# Side-chain swaps in a minibinder against a Halomonas GFA family protein

The target was a GFA family protein from Halomonas.

Target sequence: MTRSTAISRCACGDVELEVTGSPILGAACHCDDCQAGSEQIERLDEAPPILDEAGGTAYLLYRKDRVRCPKGDEYLRDVKLKSTSPTSRIVASCCNTFMYLDFQRGHWLSMNRAQFVEHDWPVQVRIQTRFKPEGSTIPDDAPSYSAYPFKLIGKLVVARIAMLFHR

Starting binder sequence: NLRNYYFFYMLSRLLQLLDLLDGPEFDKEKVIKQYEIIKAKFDDDDEEEDEKERKILEKFFDTVLPILEERLKKEQEQ

Co-folded model of the target and the binder:
Amino acid sequence: MTRSTAISRCACGDVELEVTGSPILGAACHCDDCQAGSEQIERLDEAPPILDEAGGTAYLLYRKDRVRCPKGDEYLRDVKLKSTSPTSRIVASCCNTFMYLDFQRGHWLSMNRAQFVEHDWPVQVRIQTRFKPEGSTIPDDAPSYSAYPFKLIGKLVVARIAMLFHR
Amino acid sequence: NLRNYYFFYMLSRLLQLLDLLDGPEFDKEKVIKQYEIIKAKFDDDDEEEDEKERKILEKFFDTVLPILEERLKKEQEQ
């Protein structure tokens, strides 16, 4: 009994993702690719909103080996910005709910924080805020960085090292 | 976008080394090459780094070196 579990659920309930343990990090990304990708998904029929008023998308980053899809994996679809993009944007096609980013070479999924049923893990950092829409205000809920802070490398690498030890 | 390039370059190099150490097959030449590339950038005394960046890399090497030594020892014993 050393690991908690949590559920991320699409808007209609037909897709459920299960995570175990704590996330690597709670992060909101304001970069131009996340804004463009989230806008593209938001245009799908009845898609739940993704972007906040400052162009941020809130994620909980989980190790890939801590994520399962026990329900509705047949509805998951890859919506890439470009066919050559190393990042897959995974949508629950049953209701057009954005579920997570899958960075091709990463050991983590960036999961849509808004879709967790019951989760109080905060956004701990806002990144790439230099791309925020003109006139918008970055929420004052976490430290903000105009680019990628180097400490993010540390968080991701520590998680990868833990996977080496099967922890 | 030099900051984005540097971020992803460093992340990629560190993760690639860890991936090579994690595999069931041990490619000694690739592992040593990647370790030396990363170490050379860390050991460049003429370029100042952010103190936080230096500490992250120092912890990385302190963690990885024993793993590398253990894998090299197992390779030698076979």
């Amino acid at each position: 009994m050393t690991r908690s579990t949590a559920i991320s659920r699409c808007a209609c309930g037909d897709v459920e993702l299960e995570v175990t343990g704590s996330p690597i990090l709670g992060a909101a990304c304001h970069c131009d690719d996340c804004q463009a990708g989230s806008e593209q998904i938001e245009r799908l029929d009845e898609a739940p909103p993704i972007l906040d008023e400052a162009g941020g998308t809130a994620y909980l980053l989980y190790r890939k080996d801590r994520v399962r899809c026990p329900k509705g994996d047949e509805y998951l679809r890859d919506v890439k910005l470009k066919s050559t993009s190393p990042t897959s944007r995974i949508v629950a096609s049953c209701c057009n709910t954005f579920m997570y980013l899958d960075f091709q070479r990463g050991h983590w999924l960036s999961m849509n924080r808004a879709q967790f049923v019951e989760h109080d893990w905060p956004v701990q950092v806002r990144i790439q805020t230099r791309f925020k829409p003109e006139g918008s205000t970055i929420p004052d809920d976490a430290p903000s960085y105009s680019a990628y802070p180097f400490k993010l490398i540390g968080k991701l690498v520590v998680a990868r090292i833990a996977m080496l030890f099967h922890r | 976008n030099l900051r984005n390039y540097y971020f992803f370059y460093m992340l990629s190099r560190l993760l690639q080394l860890l991936d090579l150490l994690d595999g069931p097959e041990f490619d000694k030449e690739k592992v040593i090459k990647q370790y030396e590339i990363i170490k050379a950038k860390f050991d460049d005394d003429d370029e100042e780094e952010d103190e936080k960046e230096r500490k992250i890399l120092e912890k990385f090497f302190d963690t990885v070196l024993p793993i590398l030594e253990e894998r090299l020892k197992k390779e030698q014993e076979q």

All structures and effects on binding were computed, and none was measured.

## Round 1: L18I

Owing to L18I, the modelled complex weakened sharply. Leu18, in the binder's first helix, had rested against target Arg160 and Ile161, and the variant could not be placed reliably on the target. Isoleucine is equally hydrophobic but branches closer to the backbone, which suggested that leucine's shape mattered here.

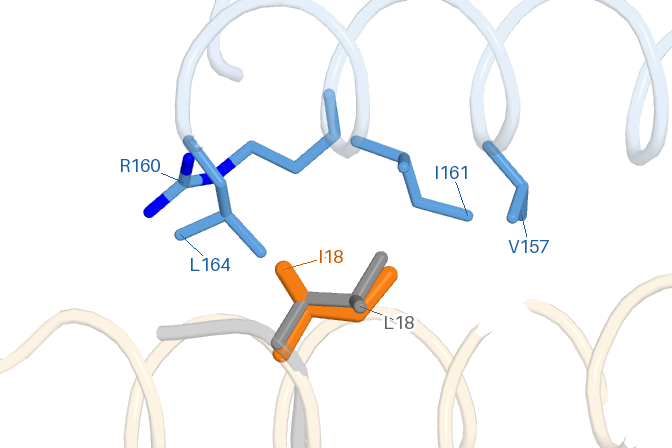
L18I near target Arg160 and Ile161, with the old side chain in gray, the new one in orange and target residues in blue. Here and below, any dashes link polar atoms that lie close in one sampled model; a bond that most other predictions lack is treated as absent in the text.

## Round 2: L11K/F60L

In silico, L11K/F60L greatly lowered affinity for the target. Binder Leu11 in helix 1 had touched target Ile153 and Leu156, while Phe60 in helix 3 had met target Val157. No dependable binding mode emerged. Burying a lysine charge among hydrocarbon side chains was a plausible cost, but could not be separated from losing the aromatic ring.

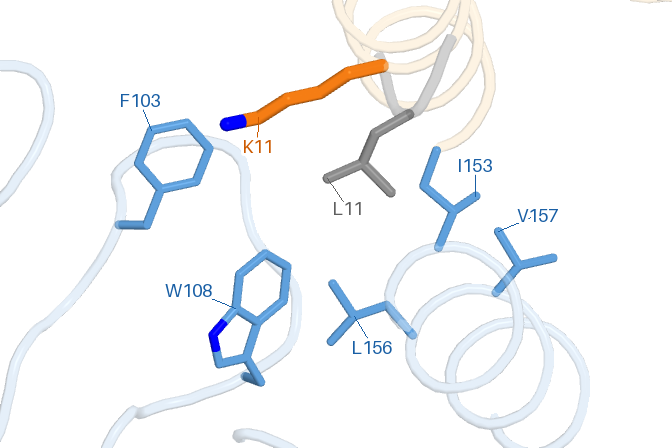
L11K, overlaid on the earlier pose, near target Trp108, Ile153 and Leu156.

## Round 3: F7I/Q16L

Compared with the working design, F7I/Q16L produced much looser predicted binding. In helix 1, binder Phe7 had nestled among target Tyr148, Leu152 and Ile153, whereas Gln16 had only grazed target Arg105. The variant's placement was uncertain. Removing the well-packed ring seemed the likelier cause, although neither swap was tested alone.

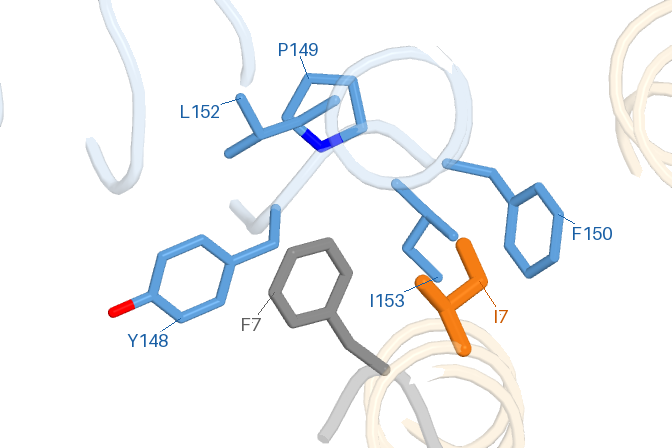
F7I, overlaid on the earlier pose, near target Tyr148, Leu152 and Ile153.

## Round 4: L14Y

For the L14Y variant, computed binding strength shrank markedly. Binder Leu14 in helix 1 had lain against target Val157, and tyrosine left the complex poorly defined. Its rigid ring and polar hydroxyl may have been hard to accommodate at this aliphatic contact.

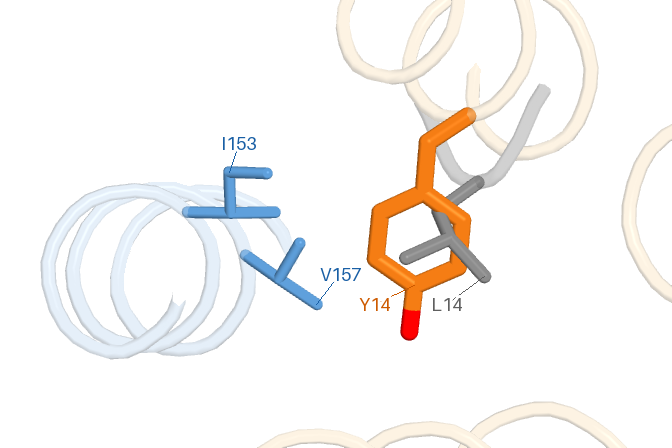
L14Y beside target Ile153 and Val157.

## Round 5: N4D

Predicted affinity for the target improved after N4D. Binder Asn4, early in helix 1, had hydrogen-bonded to target Gln128 and leaned on Tyr148. Aspartate kept these contacts and added a salt bridge to target Arg130 and a hydrogen bond to the Tyr148 backbone. Binder Phe7 also gained contact with target Pro149.

The benefit probably came from placing a negative charge near the arginine with almost no change in shape. N4D was carried forward.

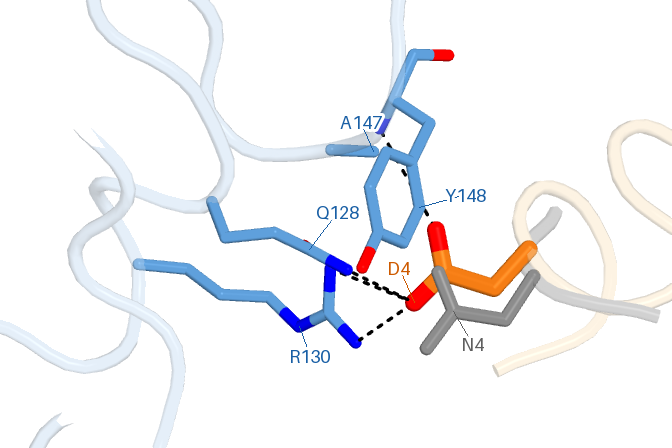
N4D among target Gln128, Arg130 and Tyr148.

## Round 6: L18A

Owing to L18A, the predicted complex became far weaker than that of the new working design. No reliable arrangement was found, but alanine was presumably too short to replace binder Leu18 against target Arg160 and Ile161. Together with L18I, this pointed to a need for both reach and shape.

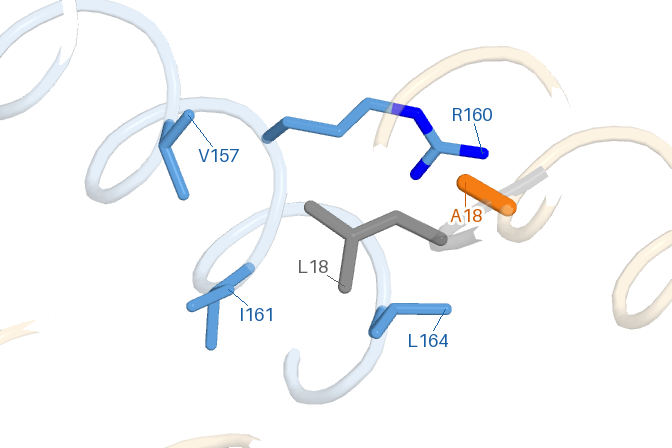
L18A, overlaid on the earlier pose, near target Arg160 and Ile161.

## Round 7: N1R/D4I

In silico, N1R/D4I cut affinity steeply. Asn1, in the binder's opening loop, had touched target Arg130, the salt-bridge partner of binder Asp4. The variant had no convincing bound position. Arginine could have repelled Arg130, and isoleucine could not supply aspartate's polar bonds, so either swap may have contributed.

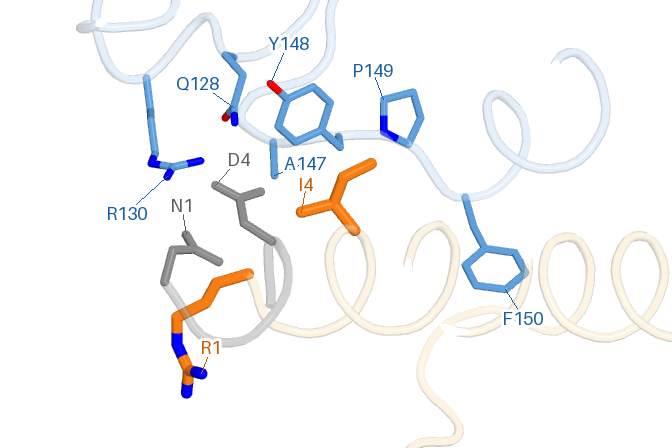
N1R/D4I, overlaid on the earlier pose, near target Gln128, Arg130 and Tyr148.

## Round 8: D19I

Relative to the working design, D19I gave far looser modelled binding. Binder Asp19 in helix 1 had formed a salt bridge with target Arg160. The new contacts could not be established, but losing this charge pairing was a reasonable explanation.

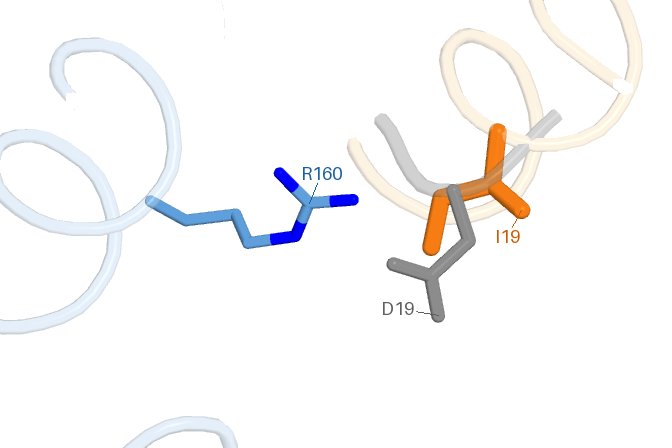
D19I, overlaid on the earlier pose, beside target Arg160.

## Round 9: D19W/I67D

For the D19W/I67D variant, expected binding strength dropped heavily. Tryptophan removed the charge that binder Asp19 had offered target Arg160, and aspartate put a charge where Ile67 in helix 3 had met target Phe165. Both changes looked chemically unfavorable, though no trustworthy structure was obtained to distinguish them.

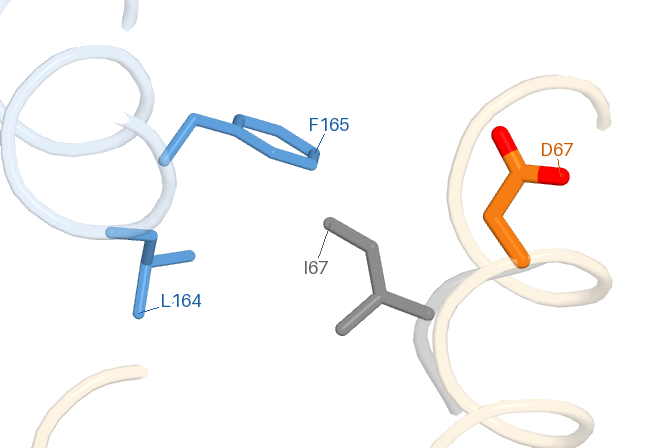
I67D, overlaid on the earlier pose, near target Leu164 and Phe165.

## Round 10: N1D/D22E

Computed affinity was greatly reduced after N1D/D22E. Binder Asp1 formed a salt bridge with target Arg130, which asparagine had merely touched. In helix 1, Glu22 retained Asp22's salt bridge to target Arg160 and contact with Leu164, but no longer packed against Arg160. Binder Phe7 also lost target Pro149. These modest changes did not explain so large a decline.

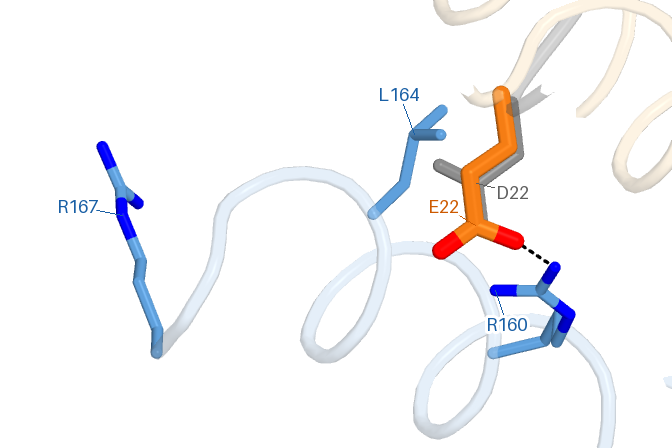
D22E near target Arg160, Leu164 and Arg167.

## Round 11: D19E/E53R

Owing to D19E/E53R, the modelled complex weakened severely, and its geometry became uncertain. Glutamate kept the charge of binder Asp19, but its extra length may have misaligned the bridge to target Arg160. Arginine reversed the charge of Glu53 in helix 3, which had lain against target Phe150, and might have repelled target Lys151. Their separate effects remained unknown.

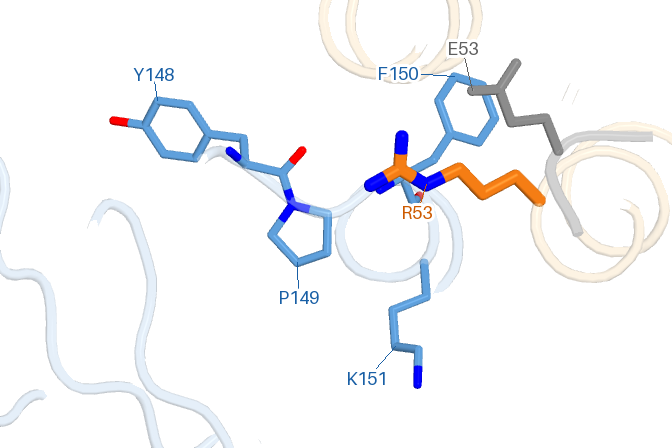
E53R, overlaid on the earlier pose, near target Phe150 and Lys151.

## Round 12: Y6R/L11A

In silico, Y6R/L11A lowered affinity by a wide margin. In helix 1, binder Tyr6 had contacted target Phe150, and Leu11 had covered target Ile153 and Leu156. The variant could not be positioned with confidence. Trading a ring for a charge while shortening the leucine probably stripped away hydrophobic packing.

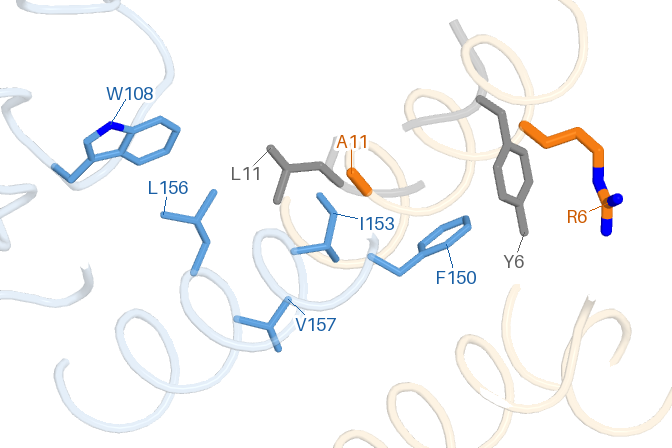
Y6R/L11A near target Phe150, Ile153 and Leu156.

## Round 13: K52E/I56V

Compared with the working design, K52E/I56V produced tighter predicted binding. In helix 3, binder Lys52 had made no lasting target contact, whereas Glu52 lay against target Lys151 and hydrogen-bonded to its backbone. Binder Ile56 had touched target Phe150 and Lys151; the smaller valine touched Phe150 and Gly154.

An acid plausibly suited the neighborhood of Lys151 better than another lysine, and valine may have made room for it. Neither could be credited alone, and both joined N4D in the working design.

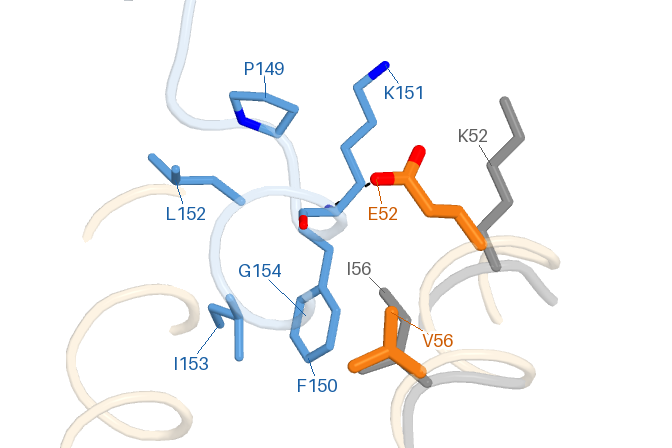
K52E/I56V near target Phe150, Lys151 and Gly154.

## Round 14: L14M/T63D

For the L14M/T63D variant, computed binding strength grew. Binder Met14 kept leucine's contact with target Val157 and also reached Ile153. In helix 3, Asp63 touched target Ile161, as threonine had. Flexible, unbranched methionine may have fitted where tyrosine had not, although a contribution from Asp63 could not be excluded. Both swaps were kept.

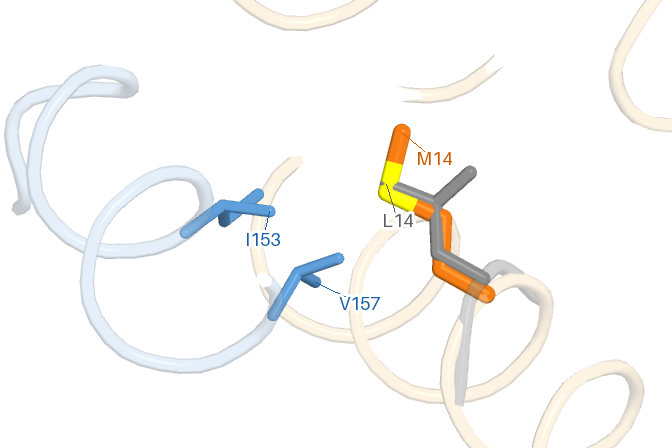
L14M beside target Ile153 and Val157.

## Round 15: N1P

Predicted affinity was essentially unchanged after N1P. Binder Asn1 by now only brushed target Arg130, and proline did the same, consistent with a peripheral position. The working design kept asparagine.

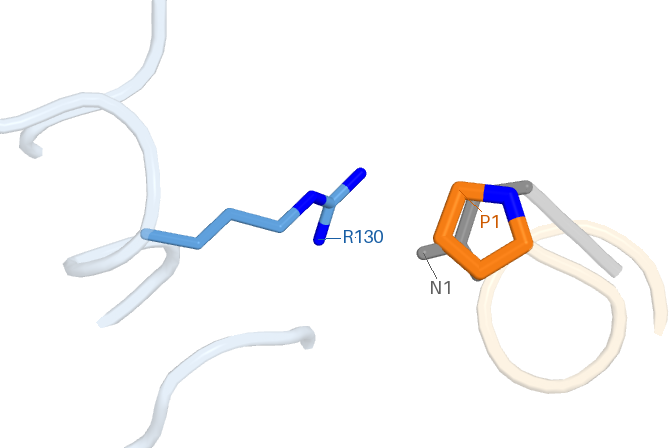
N1P near target Arg130.

## Round 16: D4W

Owing to D4W, the modelled complex weakened. Tryptophan still leaned on target Tyr148 but lost aspartate's hydrogen bond to Gln128 and salt bridge to Arg130. Binder Leu57 gained contact with target Phe150, evidently without compensating. Polar bonding thus appeared more valuable than bulk at binder position 4.

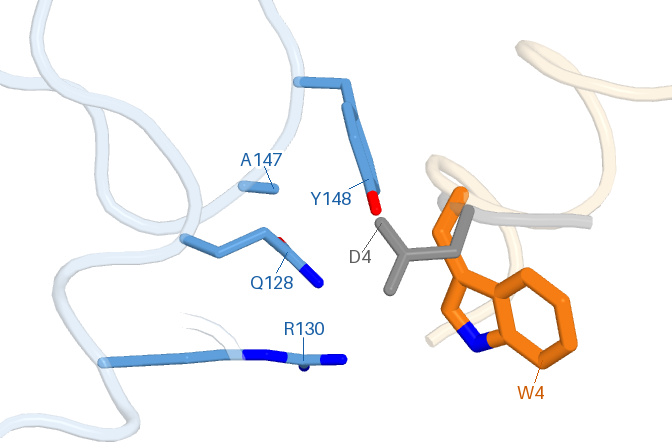
D4W among target Gln128, Arg130 and Tyr148.

## Round 17: L11N/K59W

In silico, L11N/K59W reduced affinity drastically, leaving no credible bound arrangement. Binder Leu11 had contacted target Ile153 and Leu156, and Lys59 in helix 3 had rested on target Val158. Polar asparagine probably suited the hydrophobic patch poorly. Every Leu11 replacement fared badly, but each came with a second swap.

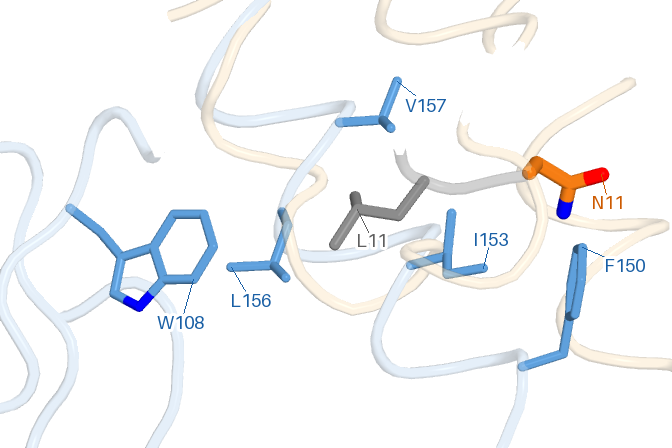
L11N, overlaid on the earlier pose, near target Ile153 and Leu156.

## Final design: N4D/L14M/K52E/I56V/T63D

The best design came from round 14 and was predicted to bind far better than the start, with a confidently modelled interface.

Final sequence: NLRDYYFFYMLSRMLQLLDLLDGPEFDKEKVIKQYEIIKAKFDDDDEEEDEEERKVLEKFFDDVLPILEERLKKEQEQ

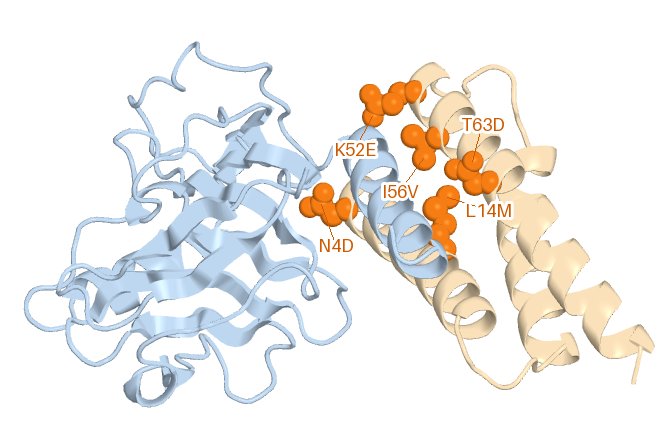
The final complex, with the target in pale blue, the binder in pale orange and side chains that differ from the start as orange spheres.

The predictions favored a hydrophobic face on binder helix 1, set against the target from Tyr148 to Ile161. This meant an aromatic Phe7, leucines at 11 and 18, and a flexible nonpolar residue such as methionine at 14. Binder Val56, Phe60 and Ile67 extended the packing from helix 3, though their roles were not isolated.

Around that face, the models favored acids near the target's basic residues: binder Asp4 by Arg130, Asp19 and Asp22 by Arg160, and Glu52 by Lys151. Single swaps argued against isoleucine or alanine at 18, tyrosine at 14, and hydrophobic replacements at 4 or 19. Paired swaps argued more tentatively against small or polar residues at 11 and longer acids at 19 or 22.